Scientist: The target is a DUF3244 domain-containing protein from Bacteroidales: MMCFQIYAESKPSSNKNEGQQQLIRIFTSNSNRPRCPGRHLTCMYAGDHVTIDLPESISFAEIDIKDNETSVVTGVITYSDPTMYFESLSGSYDIFVITHSLDGTEQQYTATLNF

The starting nanobody, numbered sequentially, is: EVQLVESGGGLVQPGGSLRLSCVGSGRNYEYYAKGWYRQAPGQEPEFLARIYYNGRTEYADSVKGRFTISRDLAKSTVYLQMDYLKPEDTAVYYCNADLRFSDDDAWGQGTQVTVSS

Here is the predicted structure of the unmutated complex.
């Protein structure tokens, strides 16, 4: 089957203690849509941590959680240690993730998280 | 934060060699890209070499073939081997560590290299 253009829309979690969100890839080219499914990451989160389902091809990922334009938490995770902990957050934040593949490729993702 | 300490600078004759060392420490140090820069008086800083977490290296054209960046992961140390040194290589050499989302790059205090007869 040929690849179809698929919009990965995540439903907000209704779990008051936990959330789940799809991270949307940011492209630097003039493409505003992904061309193939399966390149998204899932972020599971609660007030004091985020966990990202990294593929084995990723050597490490950087995370930046922002309140508006201001970074409030930054850190690094790996495939084998994919959870970043922090002081509890509440409210709406933007998360930015850069994955660093074993081959040196970088990809950037973003989502809004509601703690 | 990441901390870096350079050593190995000194006086050397033209055509000679030196090896600079940069010992690093701090949270997430291993994930930072490490690099070397130099600055001569009155000049802008010049990028020389970088080694990434995955071991890949980059070199400025001005030093490619003469300078080699390497590392010893067990010692948290990055090296700059400098061969065929010329008087125009005279400068303060700085070790740098960089991560895309870090607030600031980490820099060492610098080590003087002087190439003179």

Colleague: All structures and binding outcomes here are computed predictions, not measurements.

Scientist: The first candidate changes the binder's Tyr31 to Phe and Phe101 to Leu. Tyr31, in CDR1, rests against the target's Phe60, Val76 and Thr78. Phe101, in CDR3, touches target Glu62, Ile63, Asp64, Phe96, Val97 and Ile98, and its backbone hydrogen-bonds to Glu62. What happens?

Colleague: Predicted affinity holds steady, so the starting design remains our template. Phe31 keeps the same partners, suggesting the hydroxyl is dispensable. Leu101 retains Glu62, including the hydrogen bond, plus Ile63 and Ile98.

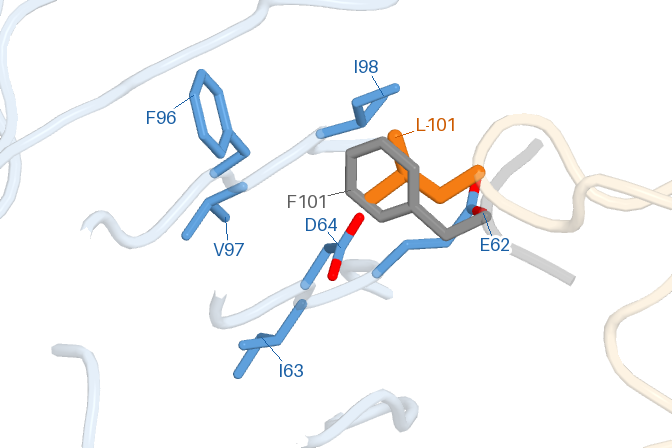
Phe101 to Leu beside target Glu62, Ile63, Phe96 and Ile98, with the old side chain gray, the new one orange and target residues blue. The close-ups each come from a single predicted structure, whose polar contacts are dashed; the text counts only contacts that most of the models share.

Scientist: What about Phe101 to Asn, at that same patch around target Phe96 and Ile98?

Colleague: Predicted affinity falls sharply, and the binder has no reliable placement. A small polar amide probably covers those hydrophobic side chains poorly.

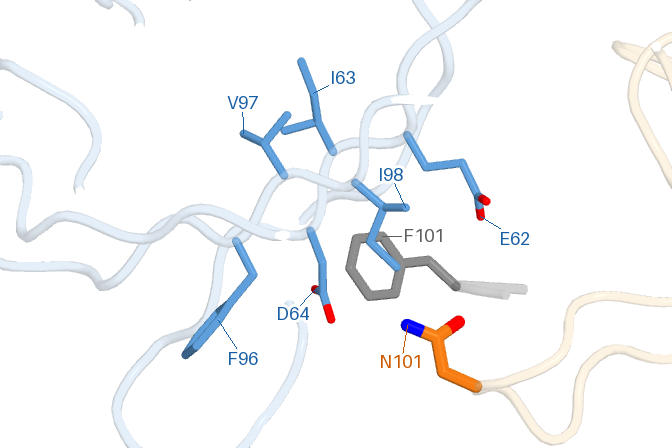
Phe101 to Asn, overlaid on the template's pose near target Glu62, Phe96 and Ile98.

Scientist: Suppose we pair Phe101 to Trp with Leu99 to Met. Leu99, also in CDR3, contacts the target's Phe60 and Glu62.

Colleague: That brings a large fall in predicted affinity, with the docking uncertain. Both replacements are hydrophobic, so shape may be the problem, but this pair can't tell us which is responsible.

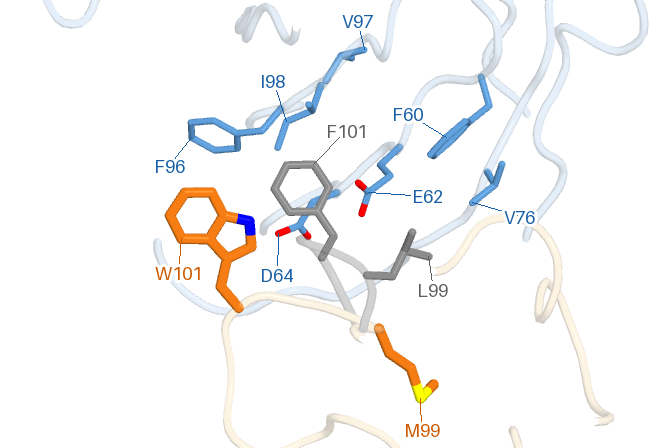
Phe101 to Trp and Leu99 to Met, overlaid on the template's pose by target Phe60, Glu62, Phe96 and Ile98.

Scientist: In CDR1, the binder's Tyr32 makes no consistent target contact. How does Tyr32 to Trp fare?

Colleague: Predicted affinity falls, and no dependable pose emerges. The contacts don't explain it, though a larger ring might disturb the neighboring loops.

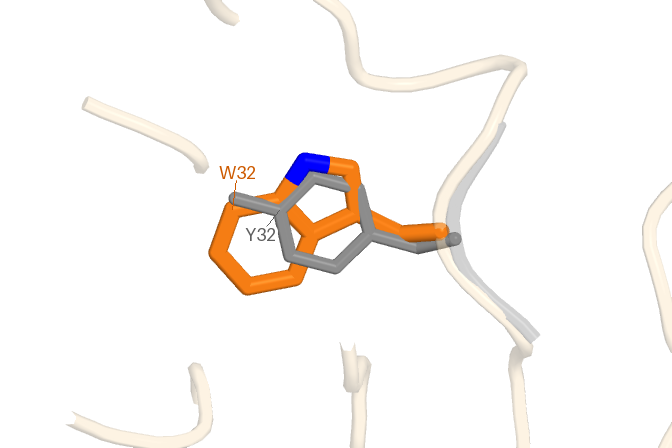
Tyr32 to Trp, with no target residue close enough to draw.

Scientist: And Tyr53 to Ala? That CDR2 ring lies against target Ser59 and Phe60.

Colleague: Here predicted affinity falls and the binder's position becomes unclear. A methyl group presumably can't replace the ring's broad contact with Phe60.

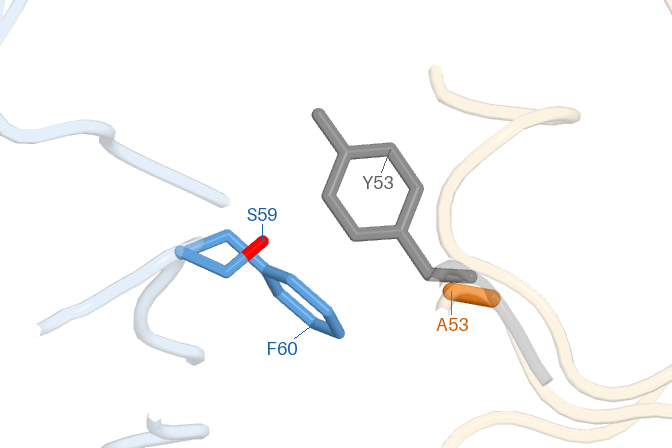
Tyr53 to Ala beside target Ser59 and Phe60.

Scientist: The binder's Phe101 touches acidic Glu62 and Asp64 on the target as well as the hydrophobic residues. What does Phe101 to Lys do?

Colleague: Predicted affinity falls steeply, leaving no trustworthy pose. Any attraction to the acids apparently fails to make up for putting a charge against Phe96 and Ile98.

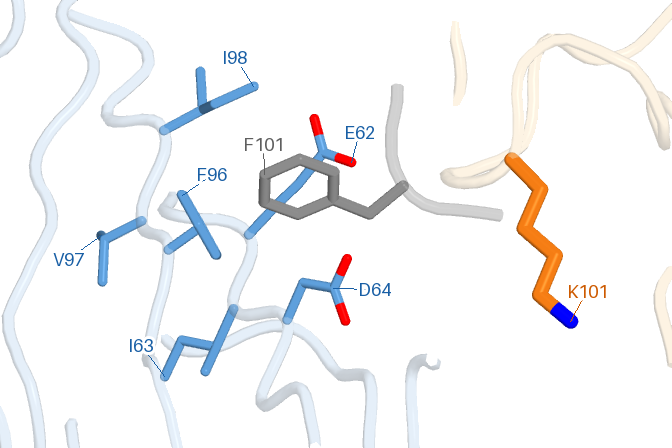
Phe101 to Lys, overlaid on the template's pose near target Glu62, Asp64, Phe96 and Ile98.

Scientist: Take Leu99 to Asp, where the leucine meets target Phe60 and Glu62.

Colleague: The fall in predicted affinity is large, and the complex is poorly defined. Aspartate likely gives up hydrophobic contact with Phe60 while bringing a like charge near Glu62.

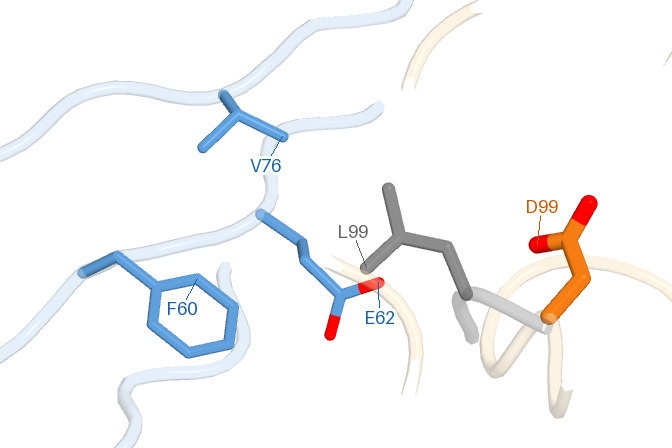
Leu99 to Asp near target Phe60, Glu62 and Val76.

Scientist: Now combine Asn28 to Ser with Phe101 to Asp. Asn28, in CDR1, touches target Val76, and Phe101 covers the Phe96 and Ile98 patch.

Colleague: Predicted affinity falls a long way, with no settled binding arrangement. I suspect Asp101, a negative charge on a hydrophobic patch flanked by acids, but the serine's effect isn't separated out.

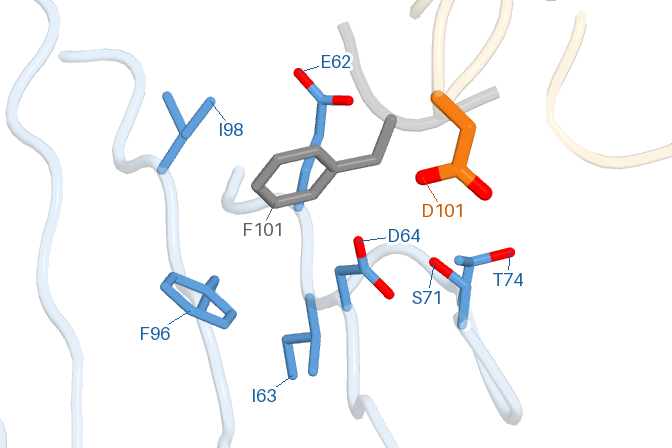
Phe101 to Asp, overlaid on the template's pose near target Glu62, Asp64, Phe96 and Ile98.

Scientist: What about Tyr31 to Asn with Tyr53 to Arg? Both rings touch target Phe60, with Tyr31 also reaching Val76 and Thr78, and Tyr53 reaching Ser59.

Colleague: Together they make predicted affinity fall sharply, and the pose is unresolved. Stripping both rings from around Phe60 is a plausible cause, though I can't divide the loss between them.

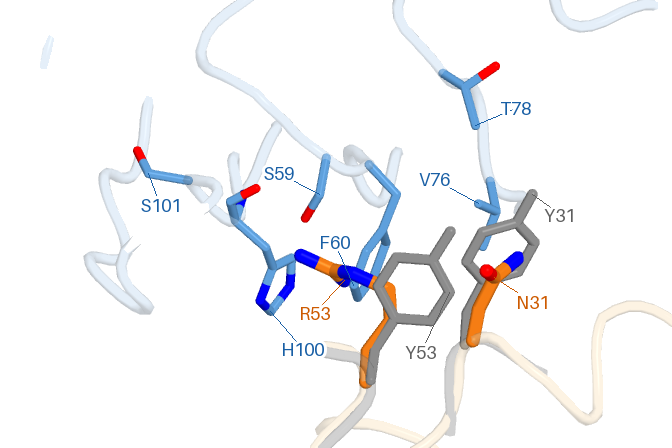
Tyr31 to Asn and Tyr53 to Arg, overlaid on the template's pose by target Ser59, Phe60, Val76 and Thr78.

Scientist: The binder's Asp98, in CDR3, has no stable target contact. Does Asp98 to Arg matter?

Colleague: Predicted affinity falls heavily, and the binder can't be placed with confidence. No lost side-chain contact accounts for that. Perhaps the long, positive side chain upsets the loop's shape.

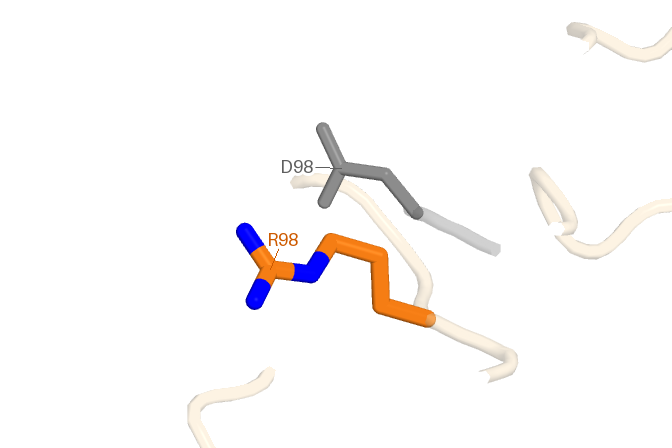
Asp98 to Arg, with no target residue within drawing range.

Scientist: Next is Leu99 to His with Phe101 to Asp, replacing the residues against target Phe60 and Phe96, respectively, both of which also meet Glu62.

Colleague: A steep fall in predicted affinity follows, without a convincing pose. Two hydrophobic contacts become polar or charged at once, and either change could be enough.

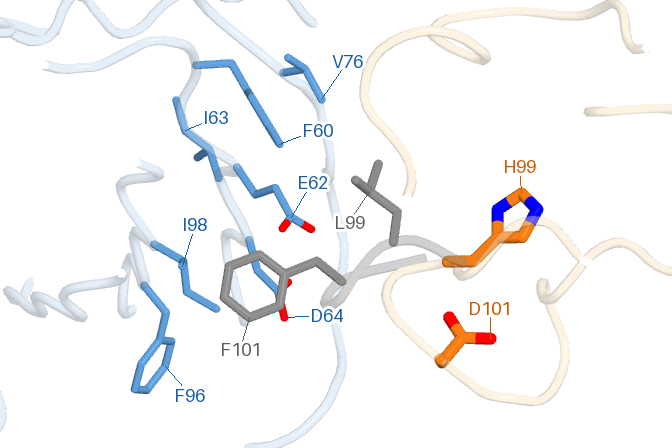
Phe101 to Asp and Leu99 to His, overlaid on the template's pose near target Phe60, Glu62, Phe96 and Ile98.

Scientist: Between them, the binder's Arg100 forms a salt bridge with target Glu106, touches Glu62 and Ile98, and hydrogen-bonds to Glu62 through its backbone. What comes of Arg100 to Asn?

Colleague: Predicted affinity is about unchanged, and the template stays. Asn100 loses the salt bridge but keeps the other contacts and adds a side-chain hydrogen bond to Glu62. That may compensate, or the salt bridge may contribute little.

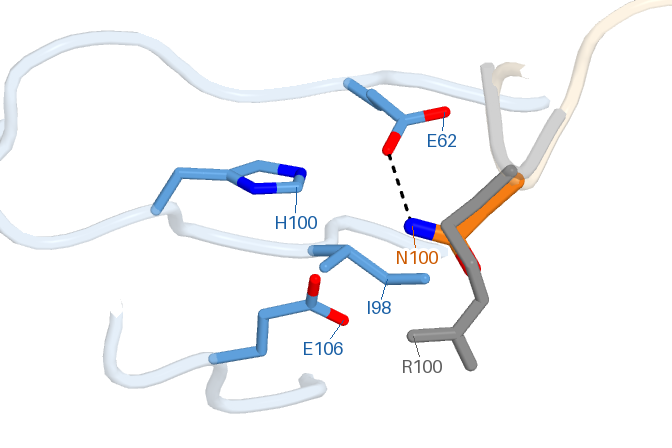
Arg100 to Asn among target Glu62, Ile98, His100 and Glu106.

Scientist: And Phe101 to Trp by itself, at the target's Phe96 and Ile98 patch?

Colleague: Predicted affinity falls sharply, and the docking is unreliable. Since leucine was tolerated in the first candidate, the site seems to accept moderate hydrophobic bulk but not the larger indole. This substitution could alone explain the earlier result with Met99.

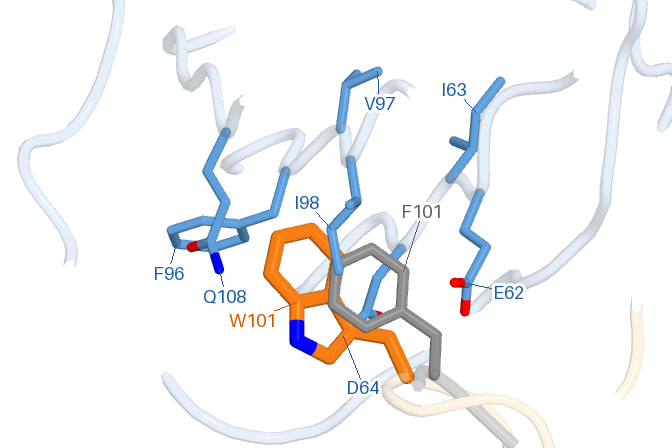
Phe101 to Trp near target Glu62, Asp64, Phe96, Ile98 and Gln108.

Scientist: How about Leu99 to Val, again opposite target Phe60 and Glu62?

Colleague: We see a large fall in predicted affinity and no clear pose. Valine is hydrophobic but shorter, and it branches next to the backbone, so leucine's reach and shape probably matter too.

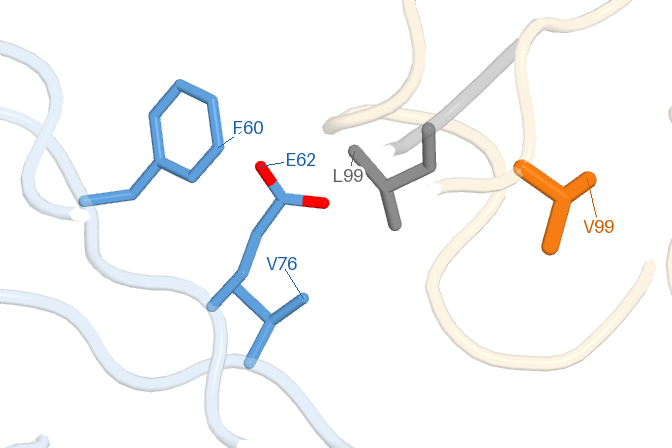
Leu99 to Val beside target Phe60, Glu62 and Val76.

Scientist: Back at the binder's Asp98, which lacks a lasting target contact, what does Asp98 to Gly give?

Colleague: Predicted affinity rises, and this candidate becomes the template. Gly98 makes no regular target contact either, so the effect looks indirect. Considering the arginine result, CDR3 may benefit from less bulk or more backbone freedom here.

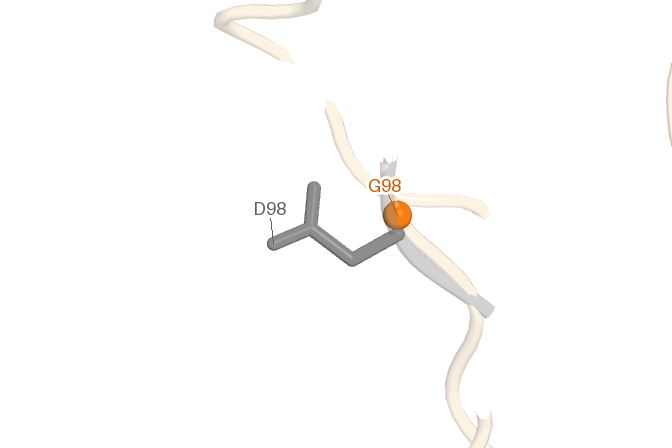
Asp98 to Gly, with no target residue near enough to show.

Scientist: On that template, try Phe101 to Leu alone. The ring contacts target Glu62 through Asp64 and Phe96 through Ile98.

Colleague: Predicted affinity stays level, so we keep Phe101. Leucine holds those contacts except Ile63, and the binder shifts. Its Arg27 gains a salt bridge to target Asp81, Asn28 hydrogen-bonds to the backbone of Val76, and Tyr32 touches Val76. Meanwhile, Tyr53 leaves target Ser59 and Leu99 leaves Phe60. The gains and losses may roughly cancel.

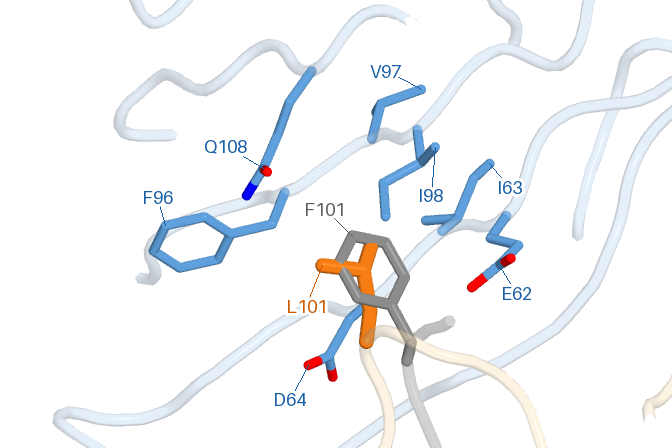
Phe101 to Leu near target Glu62, Asp64, Phe96, Val97 and Ile98.

Scientist: What if Tyr32 to Trp comes with Asn54 to Asp? Tyr32 has no persistent target partner, while Asn54, in CDR2, hydrogen-bonds to the backbone of target Leu102.

Colleague: Predicted affinity rises, and both substitutions join Gly98 in the template. The pose moves, with Trp32 meeting target Thr74 and Asp54 making no regular contact. The binder's Arg27 gains a salt bridge to Asp81 and hydrogen bonds to the backbones of Asp81 and Thr83. Tyr53 loses Ser59, Leu99 loses Phe60, and Phe101 loses its hydrogen bond to Glu62.

The new CDR1 contacts may outweigh those losses, but neither substitution can take the credit alone. Trp32 lowered predicted affinity in the starting design, so its effect may depend on Gly98, Asp54 or both.

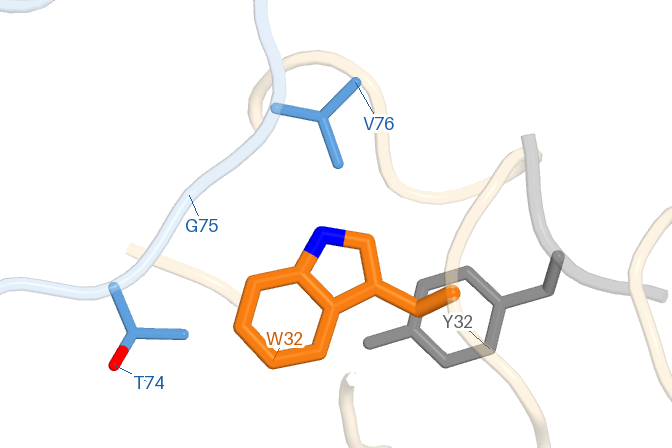
Tyr32 to Trp beside target Thr74, Gly75 and Val76.

Scientist: Further along CDR3, Asp104 only grazes target Ser71 and Thr74. What about Asp104 to Asn?

Colleague: With that, predicted affinity rises, and Asn104 is carried into the template. It sits more firmly against Thr74. A neutral amide probably pays less than a carboxylate to shed water there, and may suit a face bearing several acids.

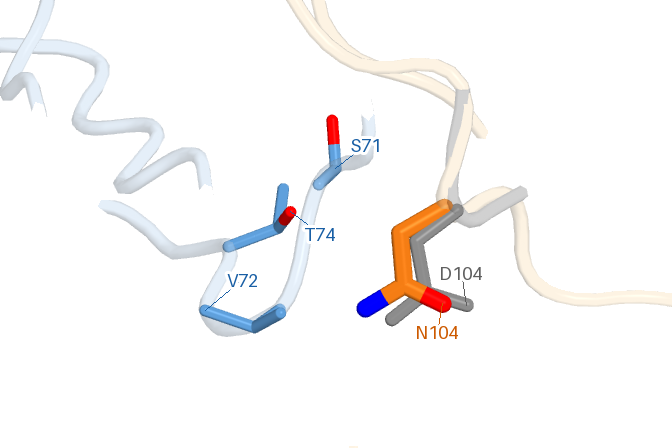
Asp104 to Asn near target Ser71, Val72 and Thr74.

Scientist: Now take Phe101 to Tyr with Asn104 to Asp. In this template, Phe101 touches target Phe96, Ile98 and Gln108, with its backbone hydrogen-bonded to Lys66, and Asn104 rests on Thr74.

Colleague: Predicted affinity falls, so the template stands. Tyr101 keeps the ring's contacts, adds Asp64 and hydrogen-bonds to Gln108. However, Asp104 only brushes Ser71 and Thr74, and the binder's Ser102 no longer nestles against Asp64. Undoing the previous gain likely contributes, leaving tyrosine's own effect uncertain.

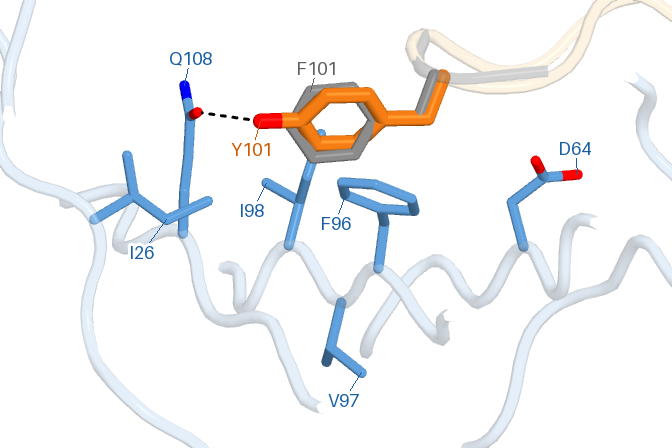
Phe101 to Tyr near target Asp64, Phe96, Ile98 and Gln108.

Scientist: Which design is best overall?

Colleague: The one carrying Tyr32 to Trp, Asn54 to Asp, Asp98 to Gly and Asp104 to Asn. Its predicted affinity is far above the start's, although its modelled interface is only moderately certain. Its sequence is: EVQLVESGGGLVQPGGSLRLSCVGSGRNYEYWAKGWYRQAPGQEPEFLARIYYDGRTEYADSVKGRFTISRDLAKSTVYLQMDYLKPEDTAVYYCNAGLRFSDNDAWGQGTQVTVSS

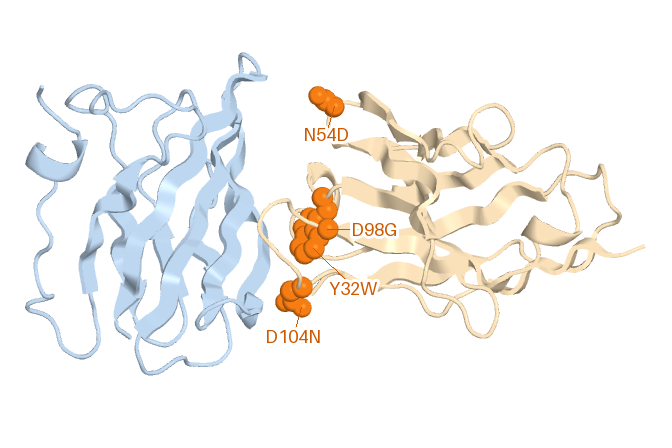
The final complex, with the target pale blue, the binder pale orange and side chains that differ from the start as orange spheres.

Scientist: So what does this target want from a binder?

Colleague: The predictions favor well-fitted hydrophobic side chains across its strands. Binder position 101 suits phenylalanine, or leucine in the earlier templates, against target Phe96 and Ile98. Position 99 favors leucine, which ends up against Glu62 and Thr74 through Val76. Rings at binder positions 31 and 53 cover target Phe60.

Polar contacts surround these. The binder's Arg27 pairs with target Asp81, and Ser102 and Asp103 hydrogen-bond to Ser71, though none of the three was varied. Position 100 accepts arginine or asparagine, with its backbone bonded to Glu62. The predictions also favor glycine at 98, neutral asparagine at 104, and Trp32 in the company of Asp54 and Gly98.

They argue against asparagine, lysine, tryptophan and probably aspartate at 101, valine or aspartate at 99, arginine at 98, and removing the ring at 53.